An arginine on a strand of the immunity protein Imm1, from Pseudomonadota, stands out in the site we are examining: the first heavy-chain loop of our antibody Fv hydrogen-bonds to it through both backbone and side chain. The rest of the site offers acidic side chains, small hydrophobic patches and a loop in which another arginine precedes a pair of glycines.

Target sequence: MSDVIFVVETEERALTVYPGEAEAVAYCEGLDVEAAVWLFWASDGSPLQPEFTIPNTRGGFIVGNGTYHLVPAAPDHHAPLSEALDEILRLEPNPFFGSLGDIRTHLRRDAG

Starting Fv: VH: QVQLQESGPGLVKPSETLSLTCTVSGFSLSYANWHWVRQAPGKGLEWLGVIYLRVYTKYNTPFTSRLTISVDTSKNQFSLKLSSVTAADTAVYYCARVEDRALDHWGQGTLVTVSS VL: EIVLTQSPDFQSVTPKEKVTITCRASQSVSNYLHWYQQKPDQSPKLLIKHVSTLESGIPSRFSGSGSGTDFTLTINSLEAEDAATYYCQQSGRFPYTFGQGTKLEIK

Co-folded model of the target and the binder:
């Protein structure tokens, strides 16, 4: 229920762990999400994708972030976190996991 | 220094699959994200797609049903497959690295001709 | 998809002249607008990223300006080696798109 959200910044390849969806969405702006600056996974490593309730605005002179929430992603959007872990260069400090190795162990236990 | 080199057959028959490989040297492909772009003879540049983190792909709309981009990290290579090709797919194909949302390194390009 | 329209399509130019190429986007791309130079039989080369940031090794006669939907590449004293095709490109949203190109030739 109030499970963590894994978020990767795709160019820096940095993983951040948020306590829940509200925190992840607050820090990851809608325009950046639509540009694939951020990719999301649920606590079990399953992929999440944005579903906008208010679209981003890209008028001639006005650019604004929309409002979105996270839903299960189709497999063709992006793959589970376990497949991306070897590409991640850094884990940001967080109260949930001390290392990428801890995350890998966590994902194996959830996968079975 | 980063170098990108496209390779693959220069001639492909209609209805078959075009298959190209980009070999990256001087840089691990695991530290960046990678794009394919093409240019039909005498025409402009057309973005084909990207692969990020081995797990995220995005393809230009006309190619979503025919294009696959994949990575082989053990060989430091990424690849493009375009199925069901026609003469309209004749082009120079470029691989490129993205940094800060700009394509800062390009391969030299390889011409692929689709003809009987 | 965001359409980028360049003007002019073609220009014949004399060395030492100032050359201006425009790029208009159908939607705002913020500052995610880049310029590439492509010489005959060569790969494109990134000249300017993020509207106005000159890439390392690119001569200072090249400059970029603009915002939102209207962008300009300027060559401030054209040299013969600047004969090439120039493309704008946006990365504000997928799919990435290029302008149709502007070919500069030497008179």
């Amino acid at each position: 229920m109030s499970d963590v959200i894994f978020v990767v910044e795709t160019e820096e390849r940095a993983l951040t762990v948020y306590p829940g969806e509200a925190e992840a969405v607050a820090y990851c702006e809608g325009l950046d999400v639509e540009a694939a600056v951020w990719l999301f996974w649920a606590s079990d490593g399953s992929p999440l994708q944005p579903e906008f309730t208010i679209p981003n605005t890209r008028g001639g002179f006005i650019v604004g972030n929309g409002t979105y929430h996270l839903v299960p992603a189709a497999p063709d959007h992006h793959a589970p976190l376990s497949e991306a872990l070897d590409e991640i260069l850094r884990l940001e400090p967080n109260p949930f996991f001390g290392s990428l190795g801890d995350i890998r162990t966590h994902l194996r236990r959830d996968a079975g | 220094q980063v170098q990108l080199q496209e390779s693959g057959p220069g001639l492909v028959k209609p209805s078959e699959t075009l298959s190209l490989t980009c070999t990256v040297s001087g840089f691990s492909l695991s530290y960046a994200n990678w794009h394919w772009v093409r240019q039909a003879p005498g025409k402009g540049l057309e973005w084909l797609g990207v692969i990020y983190l081995r797990v995220y792909t995005k393809y230009n709309t006309p190619f979503t049903s025919r294009l696959t981009i994949s990575v082989d990290t053990s060989k430091n290579q990424f690849s493009l497959k375009l199925s069901s090709v026609t003469a309209a797919d004749t082009a120079v194909y470029y691989c490129a690295r993205v940094e800060d949302r700009a394509l800062d390194h390009w391969g030299q390009g390889t011409l692929v001709t689709v003809s009987s | 998809e965001i359409v980028l329209t360049q003007s002019p399509d073609f220009q014949s130019v004399t060395p030492k002249e100032k050359v201006t190429i425009t790029c208009r986007a159908s939607q705002s791309v913020s500052n995610y607008l880049h310029w590439y130079q492509q010489k005959p039989d060569q790969s494109p080369k990134l000249l300017i990223k993020h509207v106005s940031t000159l890439e390392s090794g690119i001569p200072s006669r090249f400059s970029g300006s603009g915002s939102g939907t209207d962008f300009t590449l300027t060559i401030n004293s054209l040299e013969a080696e600047d004969a090439a095709t120039y493309y704008c490109q946006q990365s504000g949203r997928f799919p990435y798109t290029f302008g149709q190109g502007t070919k500069l030739e030497i008179k």

Every structure and binding effect discussed here is computed, and none is measured. Binder residues are marked VH or VL, unmarked residues belong to the target, and numbering runs sequentially along each chain.

At the start, CDR-H1 holds that first arginine, Arg13. CDR-H2 spreads over a surface that includes Val8, Leu39, His78 and Glu87, CDR-H3 sits beside Glu11, and VL reaches Ala35, Ala36 and the Arg58 loop.

Say we engineer VH V98Y into the binder. Gain, loss, or no real change in binding?

Result: A large predicted loss. VH Val98, in CDR-H3, only grazes Glu11, yet with tyrosine there the complex can no longer be modelled with confidence. Valine offers the target so little that the likelier problem is room, with the bulky ring disturbing the shape of the loop.

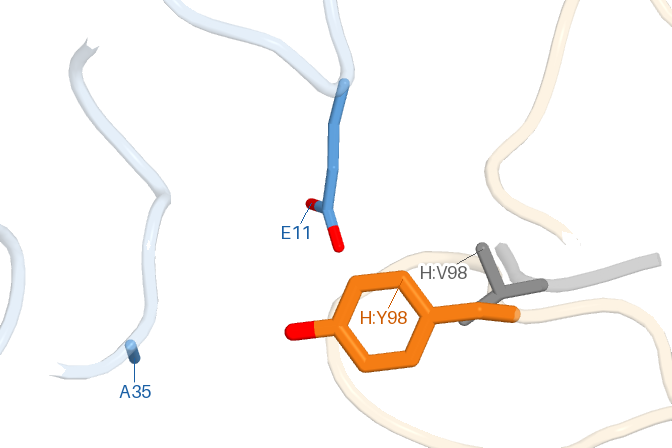
VH V98Y is shown near target Glu11 and Ala35, with the old side chain in gray, the new one in orange and target residues in blue. Only one of the repeated predictions is pictured each time, with dashes for its possible hydrogen bonds; some don't hold up in repeat predictions, and the text doesn't count them.

Is binding to the target preserved in the variant carrying VH E99R and VH R101Y?

Result: No, it is predicted to be greatly reduced. Beforehand, VH Glu99 lies at the fringe of Glu11, and the backbone of VH Arg101 hydrogen-bonds to that glutamate. Afterwards there is no reliable binding arrangement to inspect, and we cannot divide the blame between these CDR-H3 replacements.

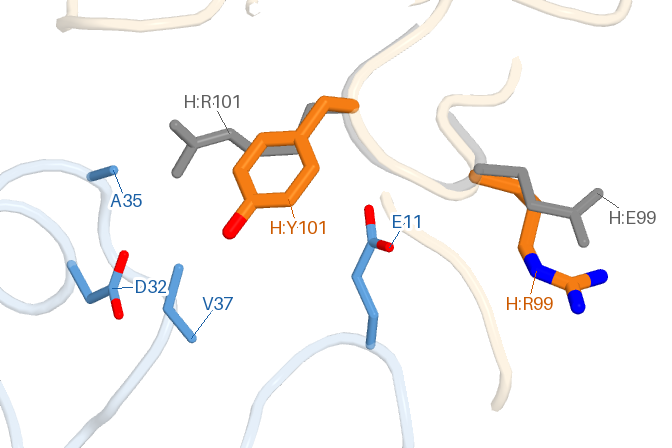
VH E99R and VH R101Y are laid onto the earlier design's pose, beside target Glu11, Asp32, Ala35 and Val37.

In your view, is VH E99K together with VH D100K a gain or a loss for binding?

Result: Seemingly a gain, by prediction, and both lysines are carried forward. VH Asp100 hydrogen-bonds to Glu11 through its backbone, but also holds a negative charge close to it. Lysine keeps the bond and removes the repulsion. VH position 99 remains marginal to the interface, while VH Arg101 loses its backbone bond to Glu11. Relief of the charge conflict is a plausible explanation, though neither replacement is tested alone.

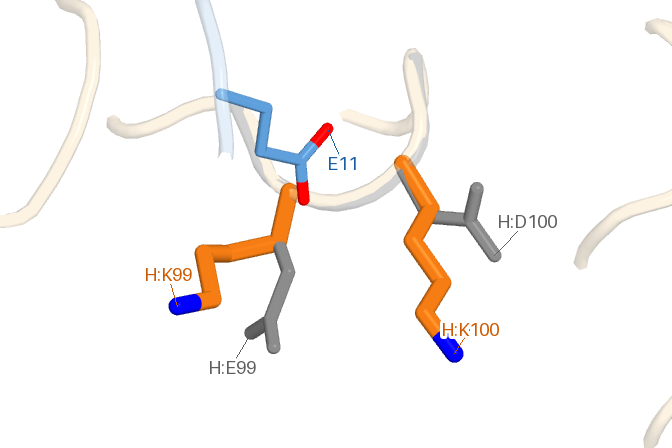
VH E99K and VH D100K are shown with target Glu11.

Is VH Y31E an upgrade?

Result: Yes, a predicted upgrade, and it joins the best design so far. This CDR-H1 position rests against Leu89 whether it holds tyrosine or glutamate, so the contacts do not explain the gain. A negative charge may suit the neighbourhood of Arg13, but no new salt bridge appears.

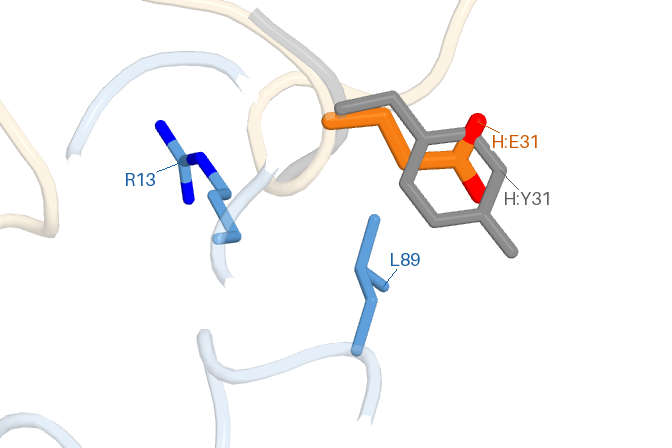
VH Y31E is shown with target Arg13 and Leu89.

Is the VL R93P variant a poorer binder than the best design so far?

Result: No, it is predicted to be a better binder, and we keep it. VL Arg93, in CDR-L3, lies against Arg58, bringing two positive charges together. Proline preserves the packing without the charge, which probably accounts for the improvement. Meanwhile, a hydrogen bond to Arg58 passes from the backbone of VL Gly92 to that of VL Ser28.

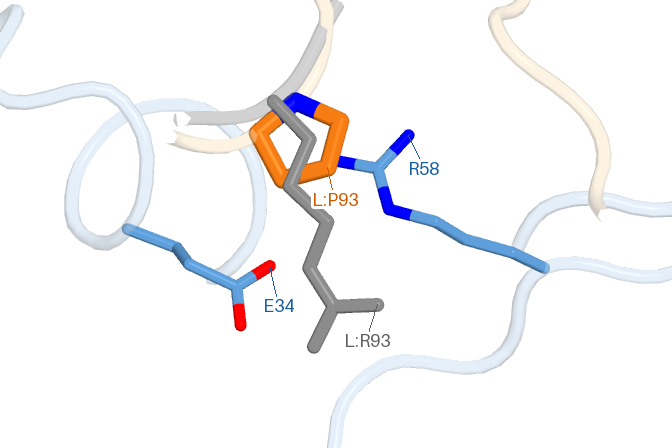
VL R93P appears alongside target Glu34 and Arg58.

How is the thermodynamic favourability of binding affected by VH R54N?

Result: It is computed to go down, so the arginine stays. In the best design so far, VH Arg54 of CDR-H2 lies along Glu87 and forms a salt bridge with it. Asparagine, shorter and neutral, scarcely reaches that helix residue, and apparently gives up both attraction and packing.

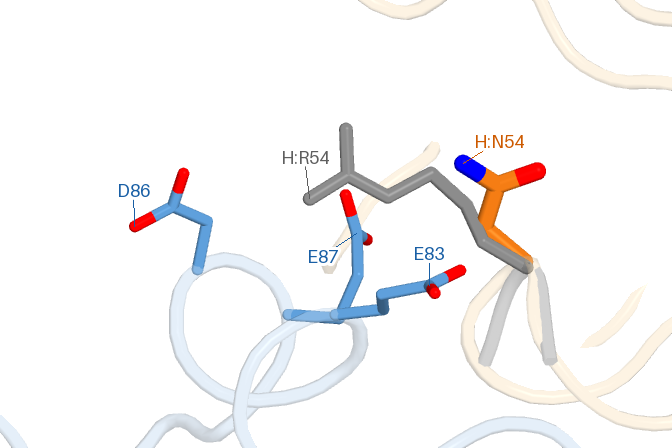
VH R54N is shown with target Glu83, Asp86 and Glu87.

Say we introduce VH R54Y instead. Gain, loss, or no real change?

Result: A large predicted loss. Tyrosine does reach Glu87, packing against it and making a hydrogen bond, but the salt bridge is gone, as is the bond from VH Ser30 to Glu87. New contacts elsewhere, including a salt bridge from VH Lys100 to Glu12, do not compensate. Both replacements at this position suggest that the acidic helix prefers a positive partner.

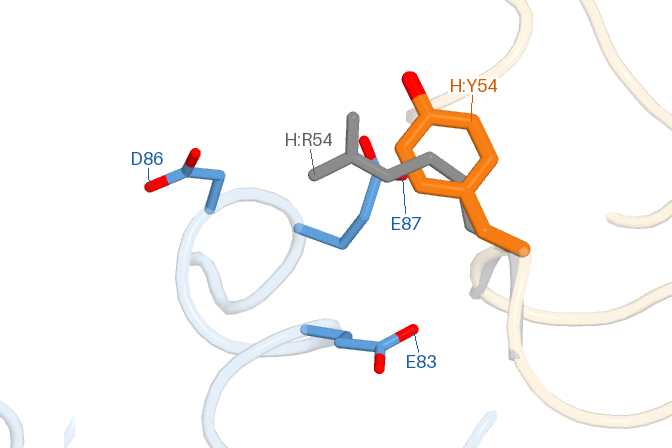
VH R54Y is shown with target Glu83, Asp86 and Glu87.

Is binding preserved in the VL S28G variant?

Result: Yes, predicted binding is essentially preserved, though the replacement is not adopted. VL Ser28, in CDR-L1, hydrogen-bonds to Arg58 through its backbone, whereas glycine merely brushes Arg58, Gly59, Gly60 and Val63. That particular bond seems to contribute little.

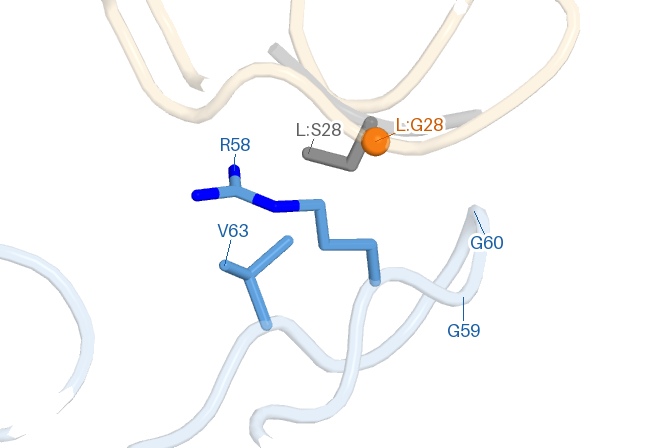
VL S28G appears beside target Arg58, Gly59, Gly60 and Val63.

Would you call the VH S30W variant a gain or a loss for binding?

Result: Seemingly a loss, and the predicted drop is large. VH Ser30 bonds to Arg13 through its backbone and to Glu87 through its hydroxyl. Tryptophan retains the first bond but only leans on Glu87, and a new backbone bond between VL Ser28 and Gly59 does not rescue it. A small hydrogen-bond donor appears to suit this carboxylate much better than a broad ring.

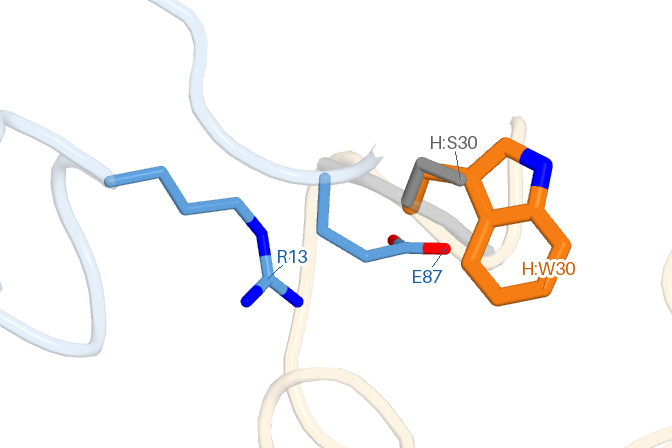
VH S30W is shown with target Arg13 and Glu87.

Is VH L29V an upgrade?

Result: Yes, an upgrade in predicted binding, and it is carried forward. Neither leucine nor valine at this CDR-H1 position does more than graze Arg13, so the changes lie elsewhere. VH Leu53 gains packing on Ala84, VH Arg54 bonds to the backbone of Glu83, and VL Ser28 pairs backbone to backbone with Gly59, while VH Tyr52 and VH Leu53 leave Thr10. The smaller side chain may act indirectly, by altering how the loops settle.

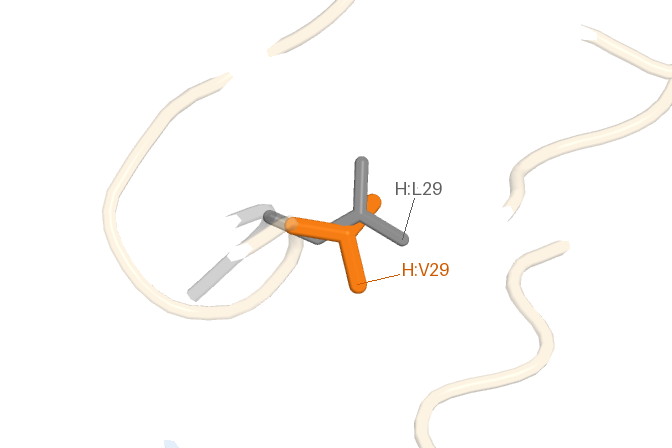
VH L29V is shown alone, with no target residue close enough to be drawn.

Is the variant with VH K99E and VL F94L a poorer binder than the best design so far?

Result: No, it is modelled as an equivalent binder, and neither replacement is kept. VH Glu99 puts a negative charge back near Glu11. In CDR-L3, VL Phe94 covers Ala35 and Ala36, whereas leucine packs only on Ala35 and adds a bond between its backbone and that of Glu34. Contacts also shift in CDR-H2 and around the Arg58 loop. The two replacements could each be harmless, or their effects could cancel.

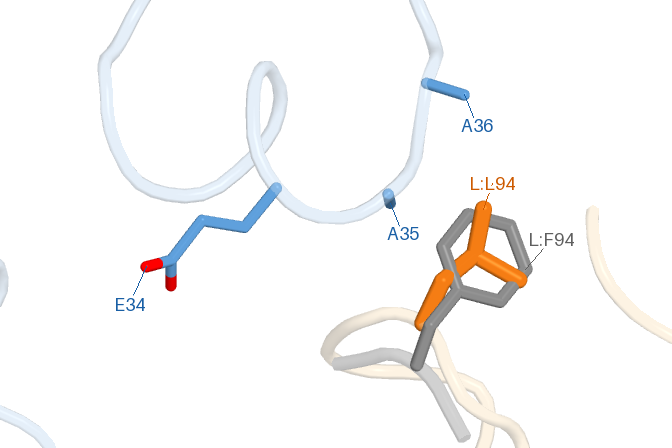
VL F94L is shown with target Glu34, Ala35 and Ala36.

What does VH A32Y do to the thermodynamic favourability of binding?

Result: It is predicted to be about unaffected, and alanine stays. VH position 32 bonds to Arg13 through its backbone, which tyrosine can supply just as alanine does. VH Leu53 loses its contact with Ala84 at no evident cost.

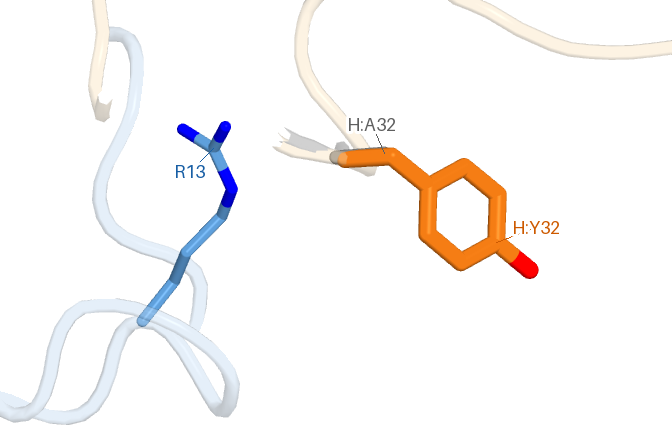
VH A32Y appears next to target Arg13.

Say we build VL G92Q into the binder. Gain, loss, or no real change?

Result: No real change is predicted, so we retain glycine. VL Gly92, in CDR-L3, skims Ala35 and Arg58. Glutamine extends that light touch to Leu31 and Val63 but forms no firm interaction, which may be why its extra length earns nothing.

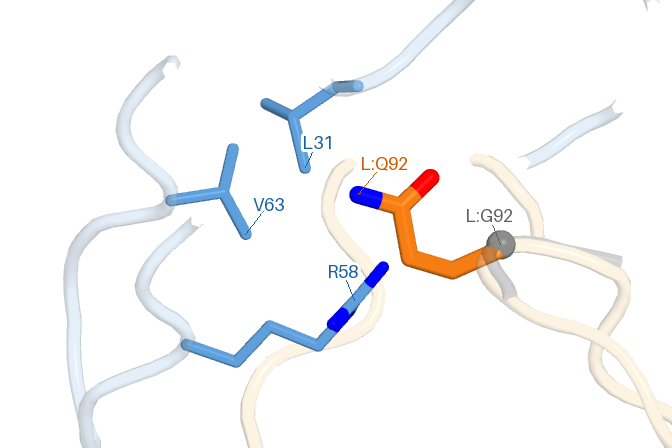
VL G92Q is shown with target Leu31, Arg58 and Val63.

Is binding to the target preserved in the VH Y56N variant?

Result: No, it is expected to fall sharply. VH Tyr56, in CDR-H2, nestles against Ala36, Leu39, His77 and His78, joining two separate stretches of the target chain. With asparagine, no trustworthy model of the complex emerges. A small amide presumably cannot cover the surface that the aromatic ring does.

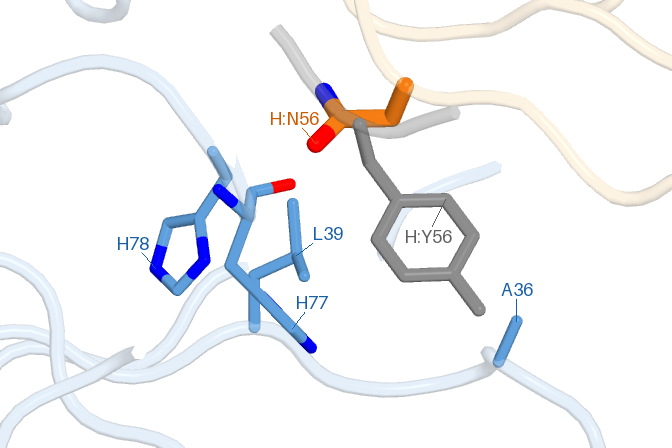
VH Y56N is shown among target Ala36, Leu39, His77 and His78.

Would you judge the VH V98M variant a gain or a loss for binding?

Result: Seemingly a heavy loss, as modelled. Neither valine nor methionine keeps a steady contact with the target here, but other contacts rearrange: VH Arg101 gains a bond to the backbone of Ala35, for example, while VH Leu53 leaves Ala84 and framework residue VL Thr69 leaves Gly60. Taken with the tyrosine variant, this suggests that a compact side chain here supports the binder's own shape.

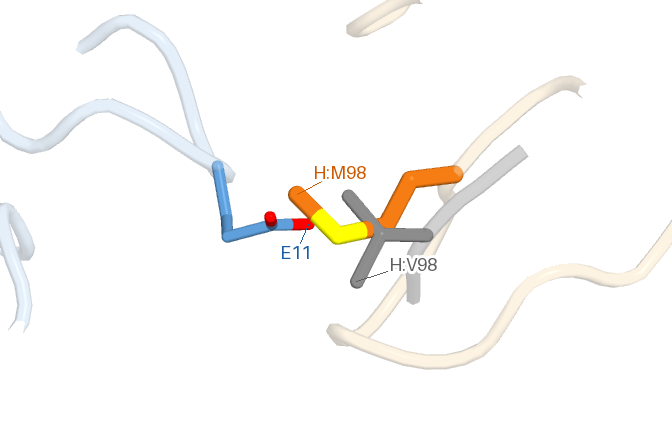
VH V98M is shown with target Glu11.

Is VH A32F an upgrade?

Result: No, the prediction makes it more of a sidegrade, and it is not adopted. The backbone bond to Arg13 survives, VH Glu31 adds one of its own, and VH Leu53 again loses Ala84. As with tyrosine, the position seems to accommodate a ring without profiting from it.

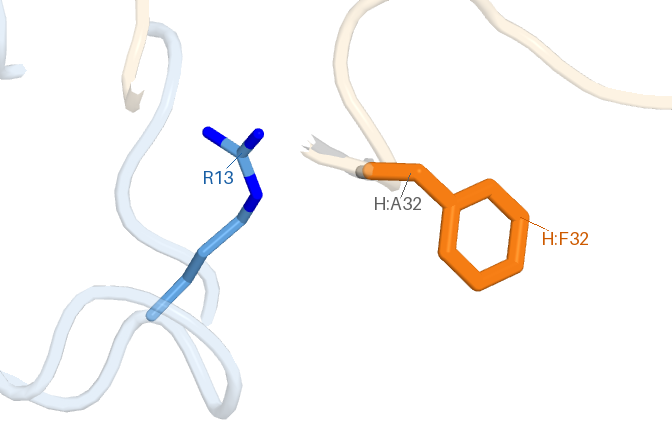
VH A32F appears next to target Arg13.

The best design overall carries VH L29V, VH Y31E, VH E99K, VH D100K and VL R93P. It is predicted to bind far better than the start, and its interface is modelled with confidence.

Final Fv: VH: QVQLQESGPGLVKPSETLSLTCTVSGFSVSEANWHWVRQAPGKGLEWLGVIYLRVYTKYNTPFTSRLTISVDTSKNQFSLKLSSVTAADTAVYYCARVKKRALDHWGQGTLVTVSS VL: EIVLTQSPDFQSVTPKEKVTITCRASQSVSNYLHWYQQKPDQSPKLLIKHVSTLESGIPSRFSGSGSGTDFTLTINSLEAEDAATYYCQQSGPFPYTFGQGTKLEIK

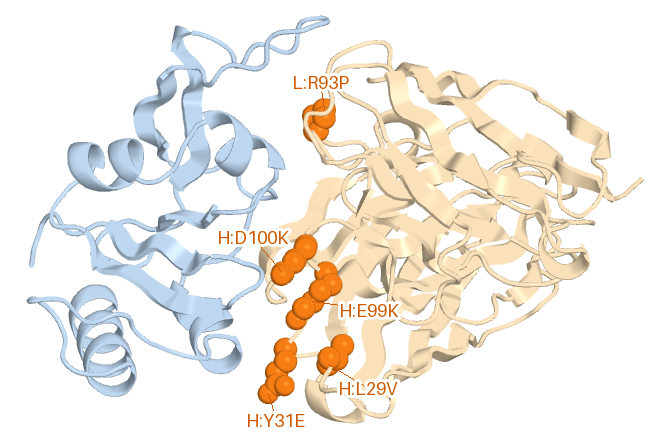
The whole final complex is shown with the target in pale blue, the binder in pale orange and the side chains that differ from the start as orange spheres.

So what does Imm1 want from a binder? The predictions favour an interface carried mainly by CDR-H1 and CDR-H2. Arg13 is held by VH Asn33 and the backbones of VH Ser30 and VH Ala32. The helix bearing Glu83 and Glu87 is best served by a small hydroxyl at VH position 30 and a long, positive side chain at VH position 54, while the patch around Leu39 and His78 favours the aromatic ring of VH Tyr56. VH Leu53 and VH Val55 add hydrophobic packing, and VH Arg101 forms a salt bridge with Asp32, although no variant isolates their contributions.

Around that core, the predictions favour valine at VH positions 29 and 98, glutamate at VH position 31, lysines in place of the acidic pair near Glu11, and uncharged proline at VL position 93 against Arg58. VH position 32 and VL positions 28 and 92 tolerate the replacements tried. The things to avoid, on these predictions, are like charges facing the target at VH position 100 and VL position 93, extra bulk at VH positions 30 and 98, and giving up the charge of VH Arg54 or the ring of VH Tyr56.